Edits to an antibody Fv directed at a bacterial glutaredoxin

An arginine in a loop of the target, a glutaredoxin from Pseudomonadota, lay where the third binding loops of the antibody's VH and VL domains met. Every structure and binding outcome described here came from computation, not experiment.

Target sequence: MPPLTLYQRDDCHLCDQAVEVLAQTRAGDFESVFIDEDAALEAAYGERVPVLRDALGRELDWPFDRTCVRAWLDAVES

Starting design: VH: EVQLVQSGAEVKKPGESLKISCKGSGYTFTNLLIGWVRQMPGKGLEWMGIIIPGPNFIRYSPSFQGQVTISADKSITTAYLQWSSLKASDTAMYYCARDLRRKPYAYWGQGTLVTVSS VL: DIVMTQTPLSSPVTLGQPASISCRSSQSLDDGDGYKYLSWLQQRPGQPPRLLIYDASKRASGVPDRFSGSGAGTDFTLKISRVEAEDVGVYYCMQDYELTITFGGGTKVEIK

Modelled complex:
Amino acid sequence: MPPLTLYQRDDCHLCDQAVEVLAQTRAGDFESVFIDEDAALEAAYGERVPVLRDALGRELDWPFDRTCVRAWLDAVES
Amino acid sequence: EVQLVQSGAEVKKPGESLKISCKGSGYTFTNLLIGWVRQMPGKGLEWMGIIIPGPNFIRYSPSFQGQVTISADKSITTAYLQWSSLKASDTAMYYCARDLRRKPYAYWGQGTLVTVSS
Amino acid sequence: DIVMTQTPLSSPVTLGQPASISCRSSQSLDDGDGYKYLSWLQQRPGQPPRLLIYDASKRASGVPDRFSGSGAGTDFTLKISRVEAEDVGVYYCMQDYELTITFGGGTKVEIK
């Protein structure tokens, strides 16, 4: 299963909360992508972080809790 | 296959520092939750804390906050548990463990025995 | 912290007979979506713990079907239908409802 991506910032309280939600969900493998000092990522995500993205390109915007993440993950199970 | 291999047994004196390791082996190592568990001789299991190496997300059990340092080096897929000044009461077996999705602590390291005595 | 209370502390059992271990939590381990944040670990003598049951009742890979878990809310049970010599060890319940994990005190299963 390809890993999830969490778009986030350094020194970001909401992003820390999102990581905690992923830990509580036991969502599995994910990659943190820090948007700081990247103009394209700042343009795409700067007002939206933290944002989850899967390998299919589905995105889940903050706010999300454990139940939201679980449902979002389960929606594509095959 | 994913395995957790811990550093070898340690014999130390009170006041000495110590850093023990838990190396993940396998193809995929990313933001996996790694937990540390203490088992004092003849006693049960105690959760010490966790780390997710990528975002450097760390949480401690209240009982261990300020007593140990949890860290990781993701470039070599290794988590660490560290004391700045060991006490005799730190004598225990220390395990690392990691999740699979929806399966908490599905993999365990073999344990590191730490003995602290004068 | 969620307090986990196991009974009995020791369970001496005749080979081939059943064993039953109880775990009670200080608060509900259900989150309303059917998932139960209760697991059982087995620790054989001289070995690290091993995940036995998760989601209260699902057997981990390679766990024999003589092990079964049940329960909901605050009350959970692990049963061994016919105890074998290899089942000797200490069994722990474990909650992960909160990020702070807590364990029960353990139940020693031994052959009498």

Numbering is sequential along each chain and follows no antibody scheme. Binder residues are marked VH or VL, and unmarked residues belong to the target. At the start, the arginine, Arg26, formed salt bridges with VH Asp99 and VL Asp96. VH also covered Val19, Glu20, Ala23 and Phe30, while VL met the helical residues Arg66 and Arg70.

Round 1. The binder with VH L33Y/R102G was predicted to match the starting design. VH Tyr33 rested on Ala23 as the leucine had. VH Gly102 kept the backbone hydrogen bond with Arg26 but gave up a salt bridge to Asp74 and a close approach to the like-charged Arg70, changes that may have offset each other. The edits were not kept.

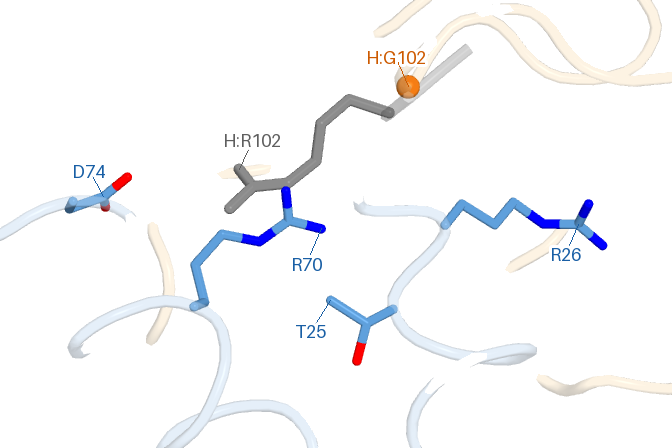
VH R102G is shown with the old side chain in gray, the new residue in orange and target Thr25, Arg26, Arg70 and Asp74 in blue. In every panel, a dashed line is a polar contact in that particular model; a bond that most other predictions lack is treated as absent in the text.

Round 2. With VH N31V/D99T and VL Y37D applied, predicted binding was reduced. VH Asn31 had hydrogen-bonded to Ser32 and the Phe30 backbone, VH Asp99 had paired with Arg26, and VL Tyr37 had hydrogen-bonded to Arg66 and Arg70. The variant could not be placed reliably on the target, so its contacts were unknown, and it was dropped.

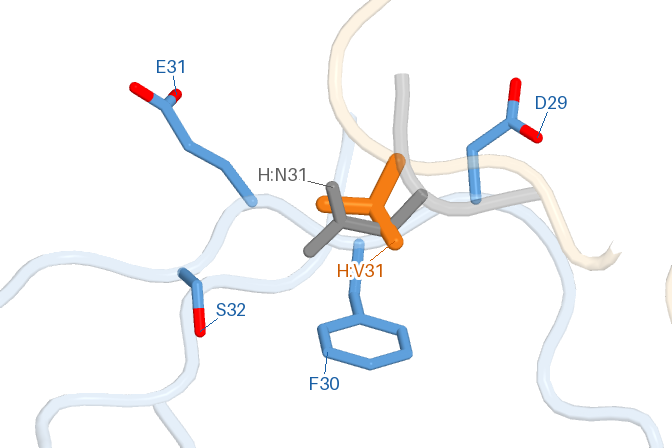
VH N31V is shown with target Asp29, Phe30, Glu31 and Ser32.

Round 3. The computed effect of VH T30G/R102L on binding was strongly favorable. In CDR-H3, VH Leu102 kept the backbone bond with Arg26 and lay against Leu73, where the arginine had engaged Asp74 and Arg70. Its neighbor VH Arg101 newly reached Leu4 and the Pro2 backbone, although VL Asp33 and VL Tyr37 lost their bonds to Arg70. VH position 30 only grazed the target before and after. Nonpolar packing on Leu73 was a plausible cause, but neither edit was isolated. Both were carried forward.

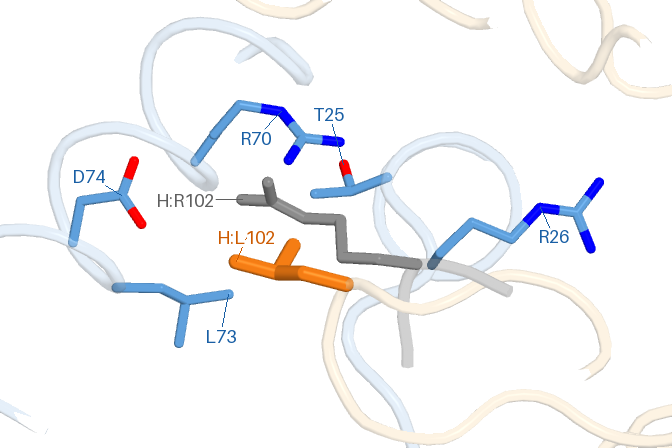
VH R102L is shown with target Arg26, Arg70, Leu73 and Asp74.

Round 4. The binder with VH L102R and VL Y97F was predicted to underperform the best design so far. The restored arginine regained Asp74 but left Leu73 and again placed positive charge beside Arg70, while VH Arg101 lost Pro2 and Leu4. VL Phe97 kept a backbone hydrogen bond to Arg66 and lost that to Gln24. Renewed VL bonds to Arg70 apparently did not compensate, and the edits were discarded.

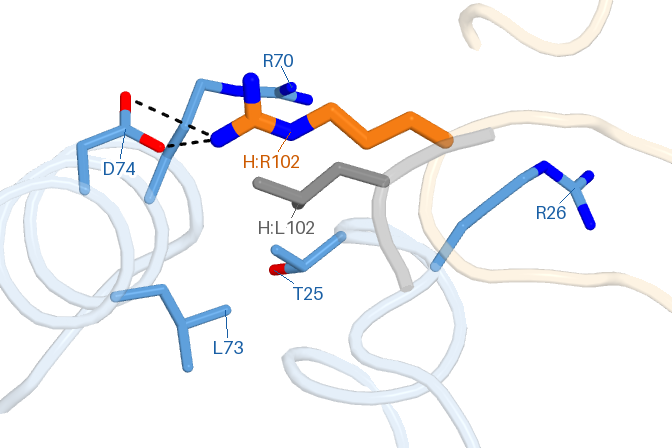
VH L102R is shown with target Arg26, Arg70, Leu73 and Asp74.

Round 5. With VH F57Y/L102R and VL Y97R applied, modelled binding was greatly reduced. VH Tyr57 added a hydrogen bond to Glu20, but VH Arg59 lost its salt bridge there. VH Arg102 gave up Leu73 and sat near Arg70, and VL Arg97 sat near Arg66. Repulsion from this basic helix probably contributed. None of the edits was kept.

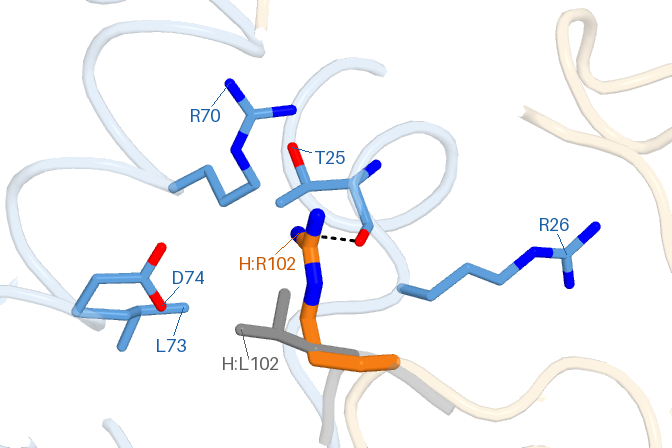
VH L102R is drawn beside target Thr25, Arg26, Arg70, Leu73 and Asp74.

Round 6. The predicted effect of VH L102G/A106L was unfavorable. VH Gly102 preserved the backbone bond with Arg26 but had no side chain to offer Leu73, and VH Arg101 lost contacts with Pro2, Leu4 and the Ala27 backbone. VH position 106 made no lasting contact in either form. The discarded pair suggested that VH Leu102 did more than remove a charge.

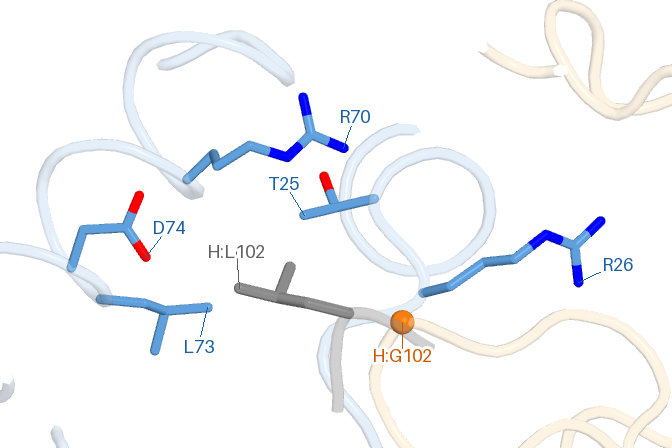
VH L102G is shown with target Arg26, Arg70, Leu73 and Asp74.

Round 7. The binder with VH L102R/A106P and VL Y37W was predicted to fall far below the best design so far. VL Trp37 lay against Arg26, Arg66 and Arg70 but lacked the tyrosine's hydrogen bond to Arg66, and VH Pro106 stayed off the target. VH Arg102 again traded Leu73 for Asp74, and VH Arg101 lost its bonds to the Pro2 and Ala27 backbones. New salt bridges to Arg70 and Asp74 did not rescue the variant, which was dropped.

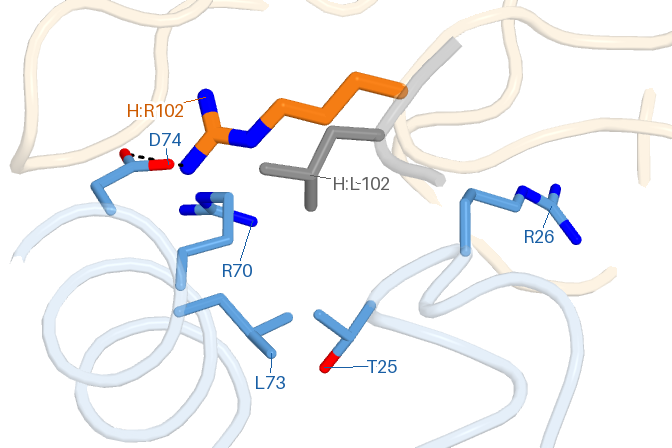
VH L102R appears among target Arg26, Arg70, Leu73 and Asp74.

Round 8. With VH R59S/L102R applied, computed binding was sharply reduced. VH Ser59, short and uncharged, lost the salt bridge to Glu20, and VH Arg102 again left Leu73. The fall exceeded that of round 4, hinting that the Glu20 pairing mattered. Neither edit was retained.

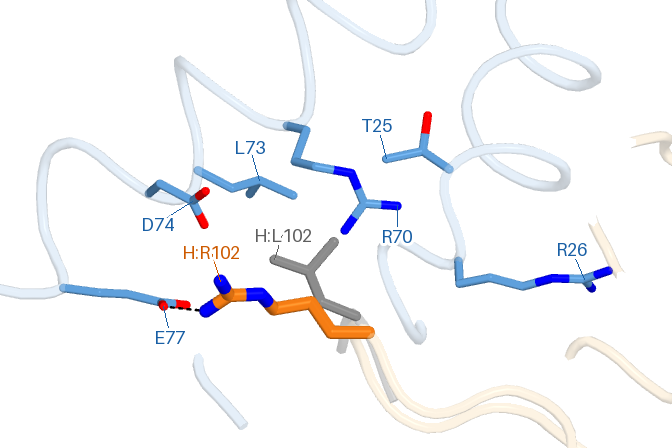
VH L102R is shown with target Arg26, Arg70, Leu73, Asp74 and Glu77.

Round 9. The modelled effect of VH L102T/Y105Q was strongly unfavorable. VH Thr102 touched Arg26 but lost both the backbone bond to it and the packing on Leu73. VH Gln105 lacked the tyrosine's glancing contact with Arg26, and VH Asp99 no longer lay against that residue. The short, branched threonine may have unsettled CDR-H3, though either edit could have been responsible. Both were dropped.

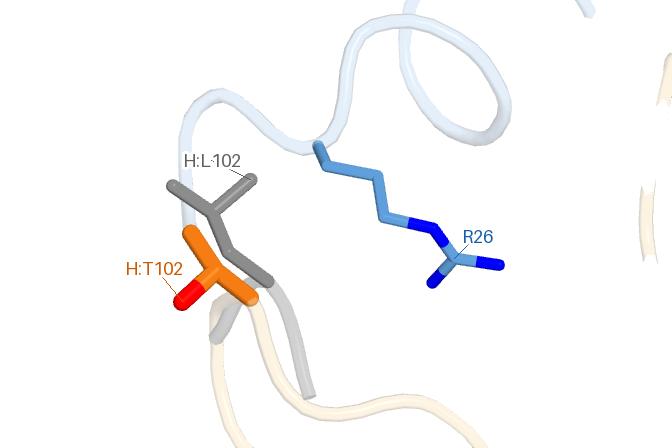
VH L102T is shown with target Arg26, the old binder overlaid on the new pose.

Round 10. The binder with VH N31Y/F57S/R101L was predicted to underperform the best design so far by a wide margin. VH Tyr31 lay across Phe30, Glu31 and Ser32 without the asparagine's hydrogen bonds, and VH Ser57 gave up the ring that had covered Val19 and Glu20. VH Leu101 touched only Ala27, whereas the arginine had also reached Met1, Leu4 and Leu73 and bonded to the Pro2 and Ala27 backbones. Each loss may have contributed, and no edit was kept.

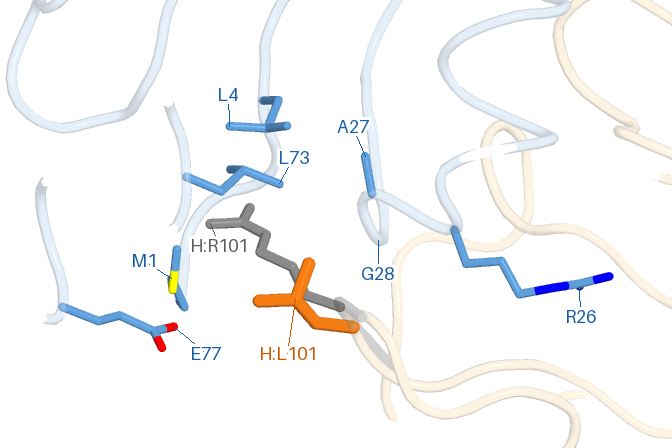
VH R101L is shown with target Met1, Leu4, Ala27 and Leu73.

Round 11. With VH G30S and VL E98T applied, predicted binding was roughly maintained. VH Ser30 gained contact with Pro3 and Asp29, while VL Thr98, like the glutamate, only brushed the target near Arg26. These edge positions appeared to tolerate small polar residues. The best design so far was unchanged.

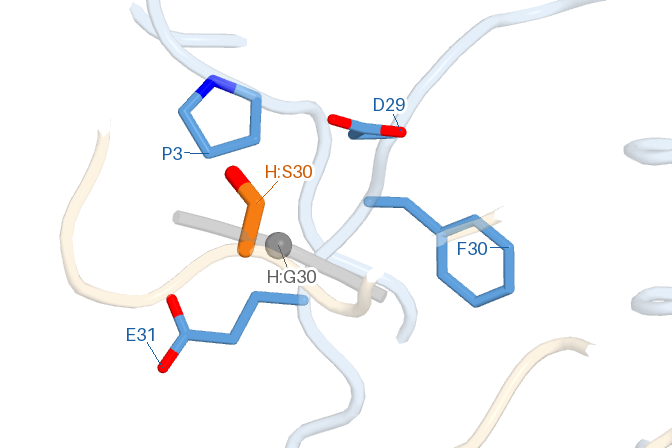
VH G30S is shown with target Pro3, Asp29, Phe30 and Glu31.

Round 12. The computed effect of VH F29Y/I52V and VL I101D was favorable. In CDR-L3, VL Asp101 replaced nonpolar contact with Arg26 by a salt bridge. VH Val52 stayed on Phe30, and VH Tyr29 came just within reach of Asp29 and Glu31. VH Leu33 and VH Tyr105 also closed against Arg26, although VH Arg98 lost a salt bridge to Asp29. Added negative charge at Arg26 was the likeliest explanation but was not tested alone. All three edits were carried forward.

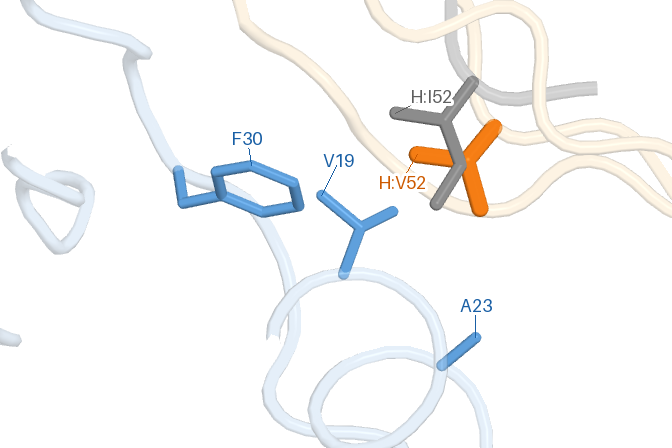
VH I52V is shown with target Val19, Ala23 and Phe30.

Round 13. The binder with VH Y29P/R101E/L102F was predicted to underperform the best design so far. VH Glu101 still touched Met1 and Ala27 but lost Leu4, Leu73 and the hydrogen bonds to the target backbone, which a carboxylate cannot donate. VH Pro29 made no stable contact. VH Phe102 retained Leu73 and the Arg26 backbone bond, so the ring was not clearly at fault. The edits were discarded.

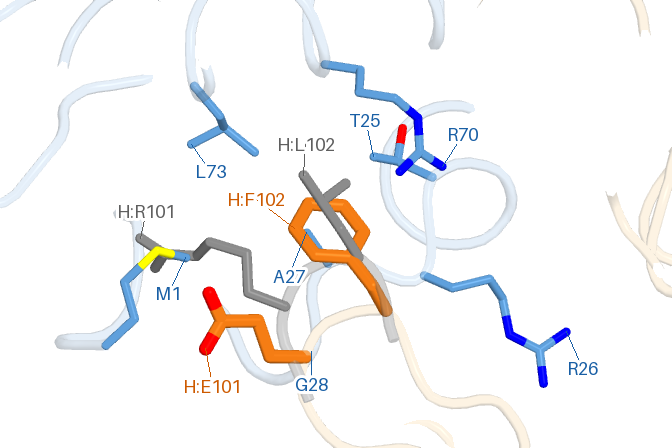
VH R101E/L102F is shown with target Met1, Arg26, Ala27, Arg70 and Leu73.

Round 14. With VH L102D/P104N and VL Y35N applied, expected binding was greatly reduced. VH Leu102 had held Thr25, Arg26 and Leu73, and VH Pro104 had rested on Arg26, but neither replacement kept a steady contact. VL Asn35 scarcely reached Arg70, which the tyrosine had lain against. An aspartate was probably ill suited to the surface around Leu73 and Asp74, though all three edits removed packing. None was kept.

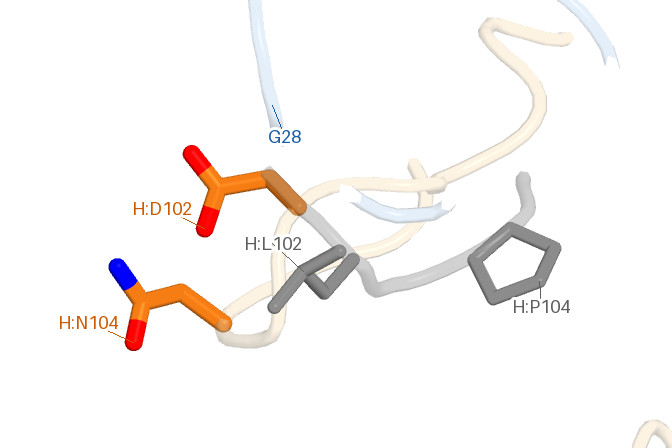
VH L102D/P104N is shown with target Gly28, the old binder overlaid on the new pose.

Round 15. The predicted effect of VH L100A and VL G32E was favorable. VH position 100 only skimmed the target near Arg26 before and after, and VL position 32 never made steady contact, so the edited residues' own contacts did not explain the gain. Elsewhere, the backbones of VH Tyr29 and VH Gly30 bonded to Asp29, and VH Tyr29 settled on Phe30, suggesting an indirect adjustment of CDR-H1. Both edits were carried forward.

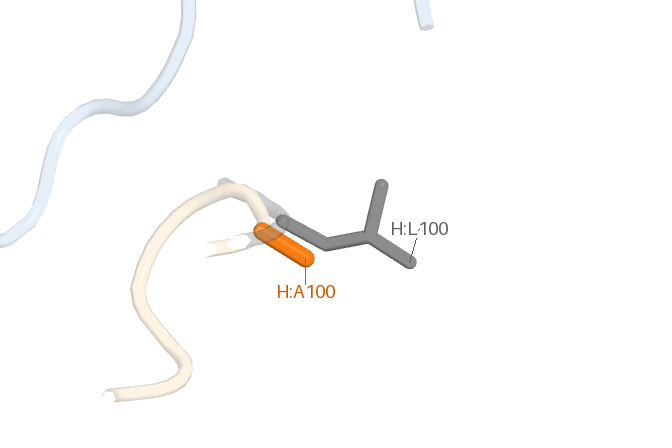
VH L100A is shown, with no target residue near enough to be drawn.

Round 16. The binder with VH K103Q and VL Y97F was predicted to match the best design so far. VH Gln103 grazed Arg26 as the lysine had, and VL Phe97 kept the bond to Arg66, which used the backbone and needed no hydroxyl. The edits were not kept, but the result suggested that VH L102R had caused the decline in round 4.

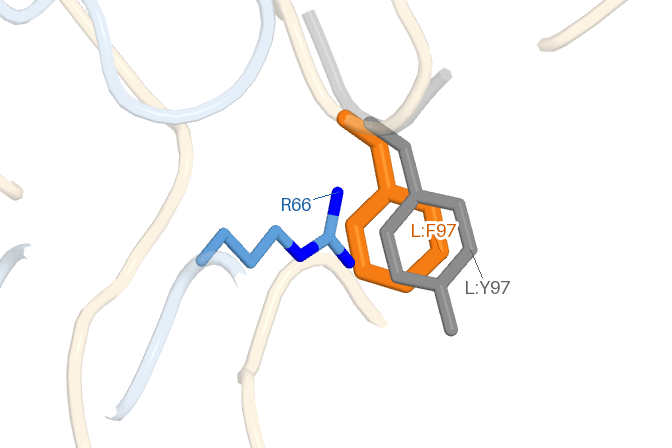
VL Y97F is shown with target Arg66.

The best design overall came from round 15 and was predicted to bind far better than the start, with a confidently modelled interface. It carried VH F29Y/T30G/I52V/L100A/R102L and VL G32E/I101D.

Final design: VH: EVQLVQSGAEVKKPGESLKISCKGSGYTYGNLLIGWVRQMPGKGLEWMGIIVPGPNFIRYSPSFQGQVTISADKSITTAYLQWSSLKASDTAMYYCARDARLKPYAYWGQGTLVTVSS VL: DIVMTQTPLSSPVTLGQPASISCRSSQSLDDEDGYKYLSWLQQRPGQPPRLLIYDASKRASGVPDRFSGSGAGTDFTLKISRVEAEDVGVYYCMQDYELTDTFGGGTKVEIK

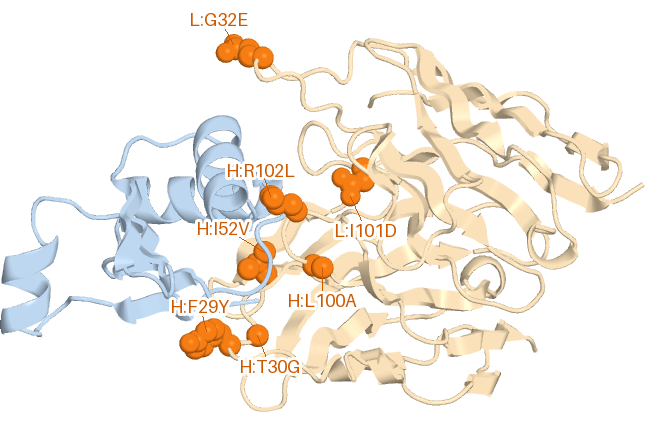
The final complex is shown with the target in pale blue, the binder in pale orange and side chains that differ from the start as orange spheres.

Because edits always came in groups, the preferences of single positions remained inferences. The predictions favored an acidic pocket for Arg26, formed by VH Asp99, VL Asp96 and VL Asp101 and lined by VH Leu33 and VH Pro104. Beside it they favored leucine at VH 102, lying on Thr25 and Leu73, and arginine at VH 101, long enough to reach Leu4 and donate a hydrogen bond to the Pro2 backbone. On one flank, the favored designs kept hydrogen bonding from VH Asn31 to Phe30 and Ser32, an aromatic ring at VH 57 over Val19, and VH Arg59 opposite Glu20. On the other, they met Arg66 and Arg70 with aspartates at VL 31 and 33 and tyrosines at VL 35 and 37. The predictions disfavored designs that placed positive charge near those arginines, put a small or polar residue at VH 102, or exchanged the hydrogen-bonding side chains at VH 31, VH 101 and VL 37 for packing alone.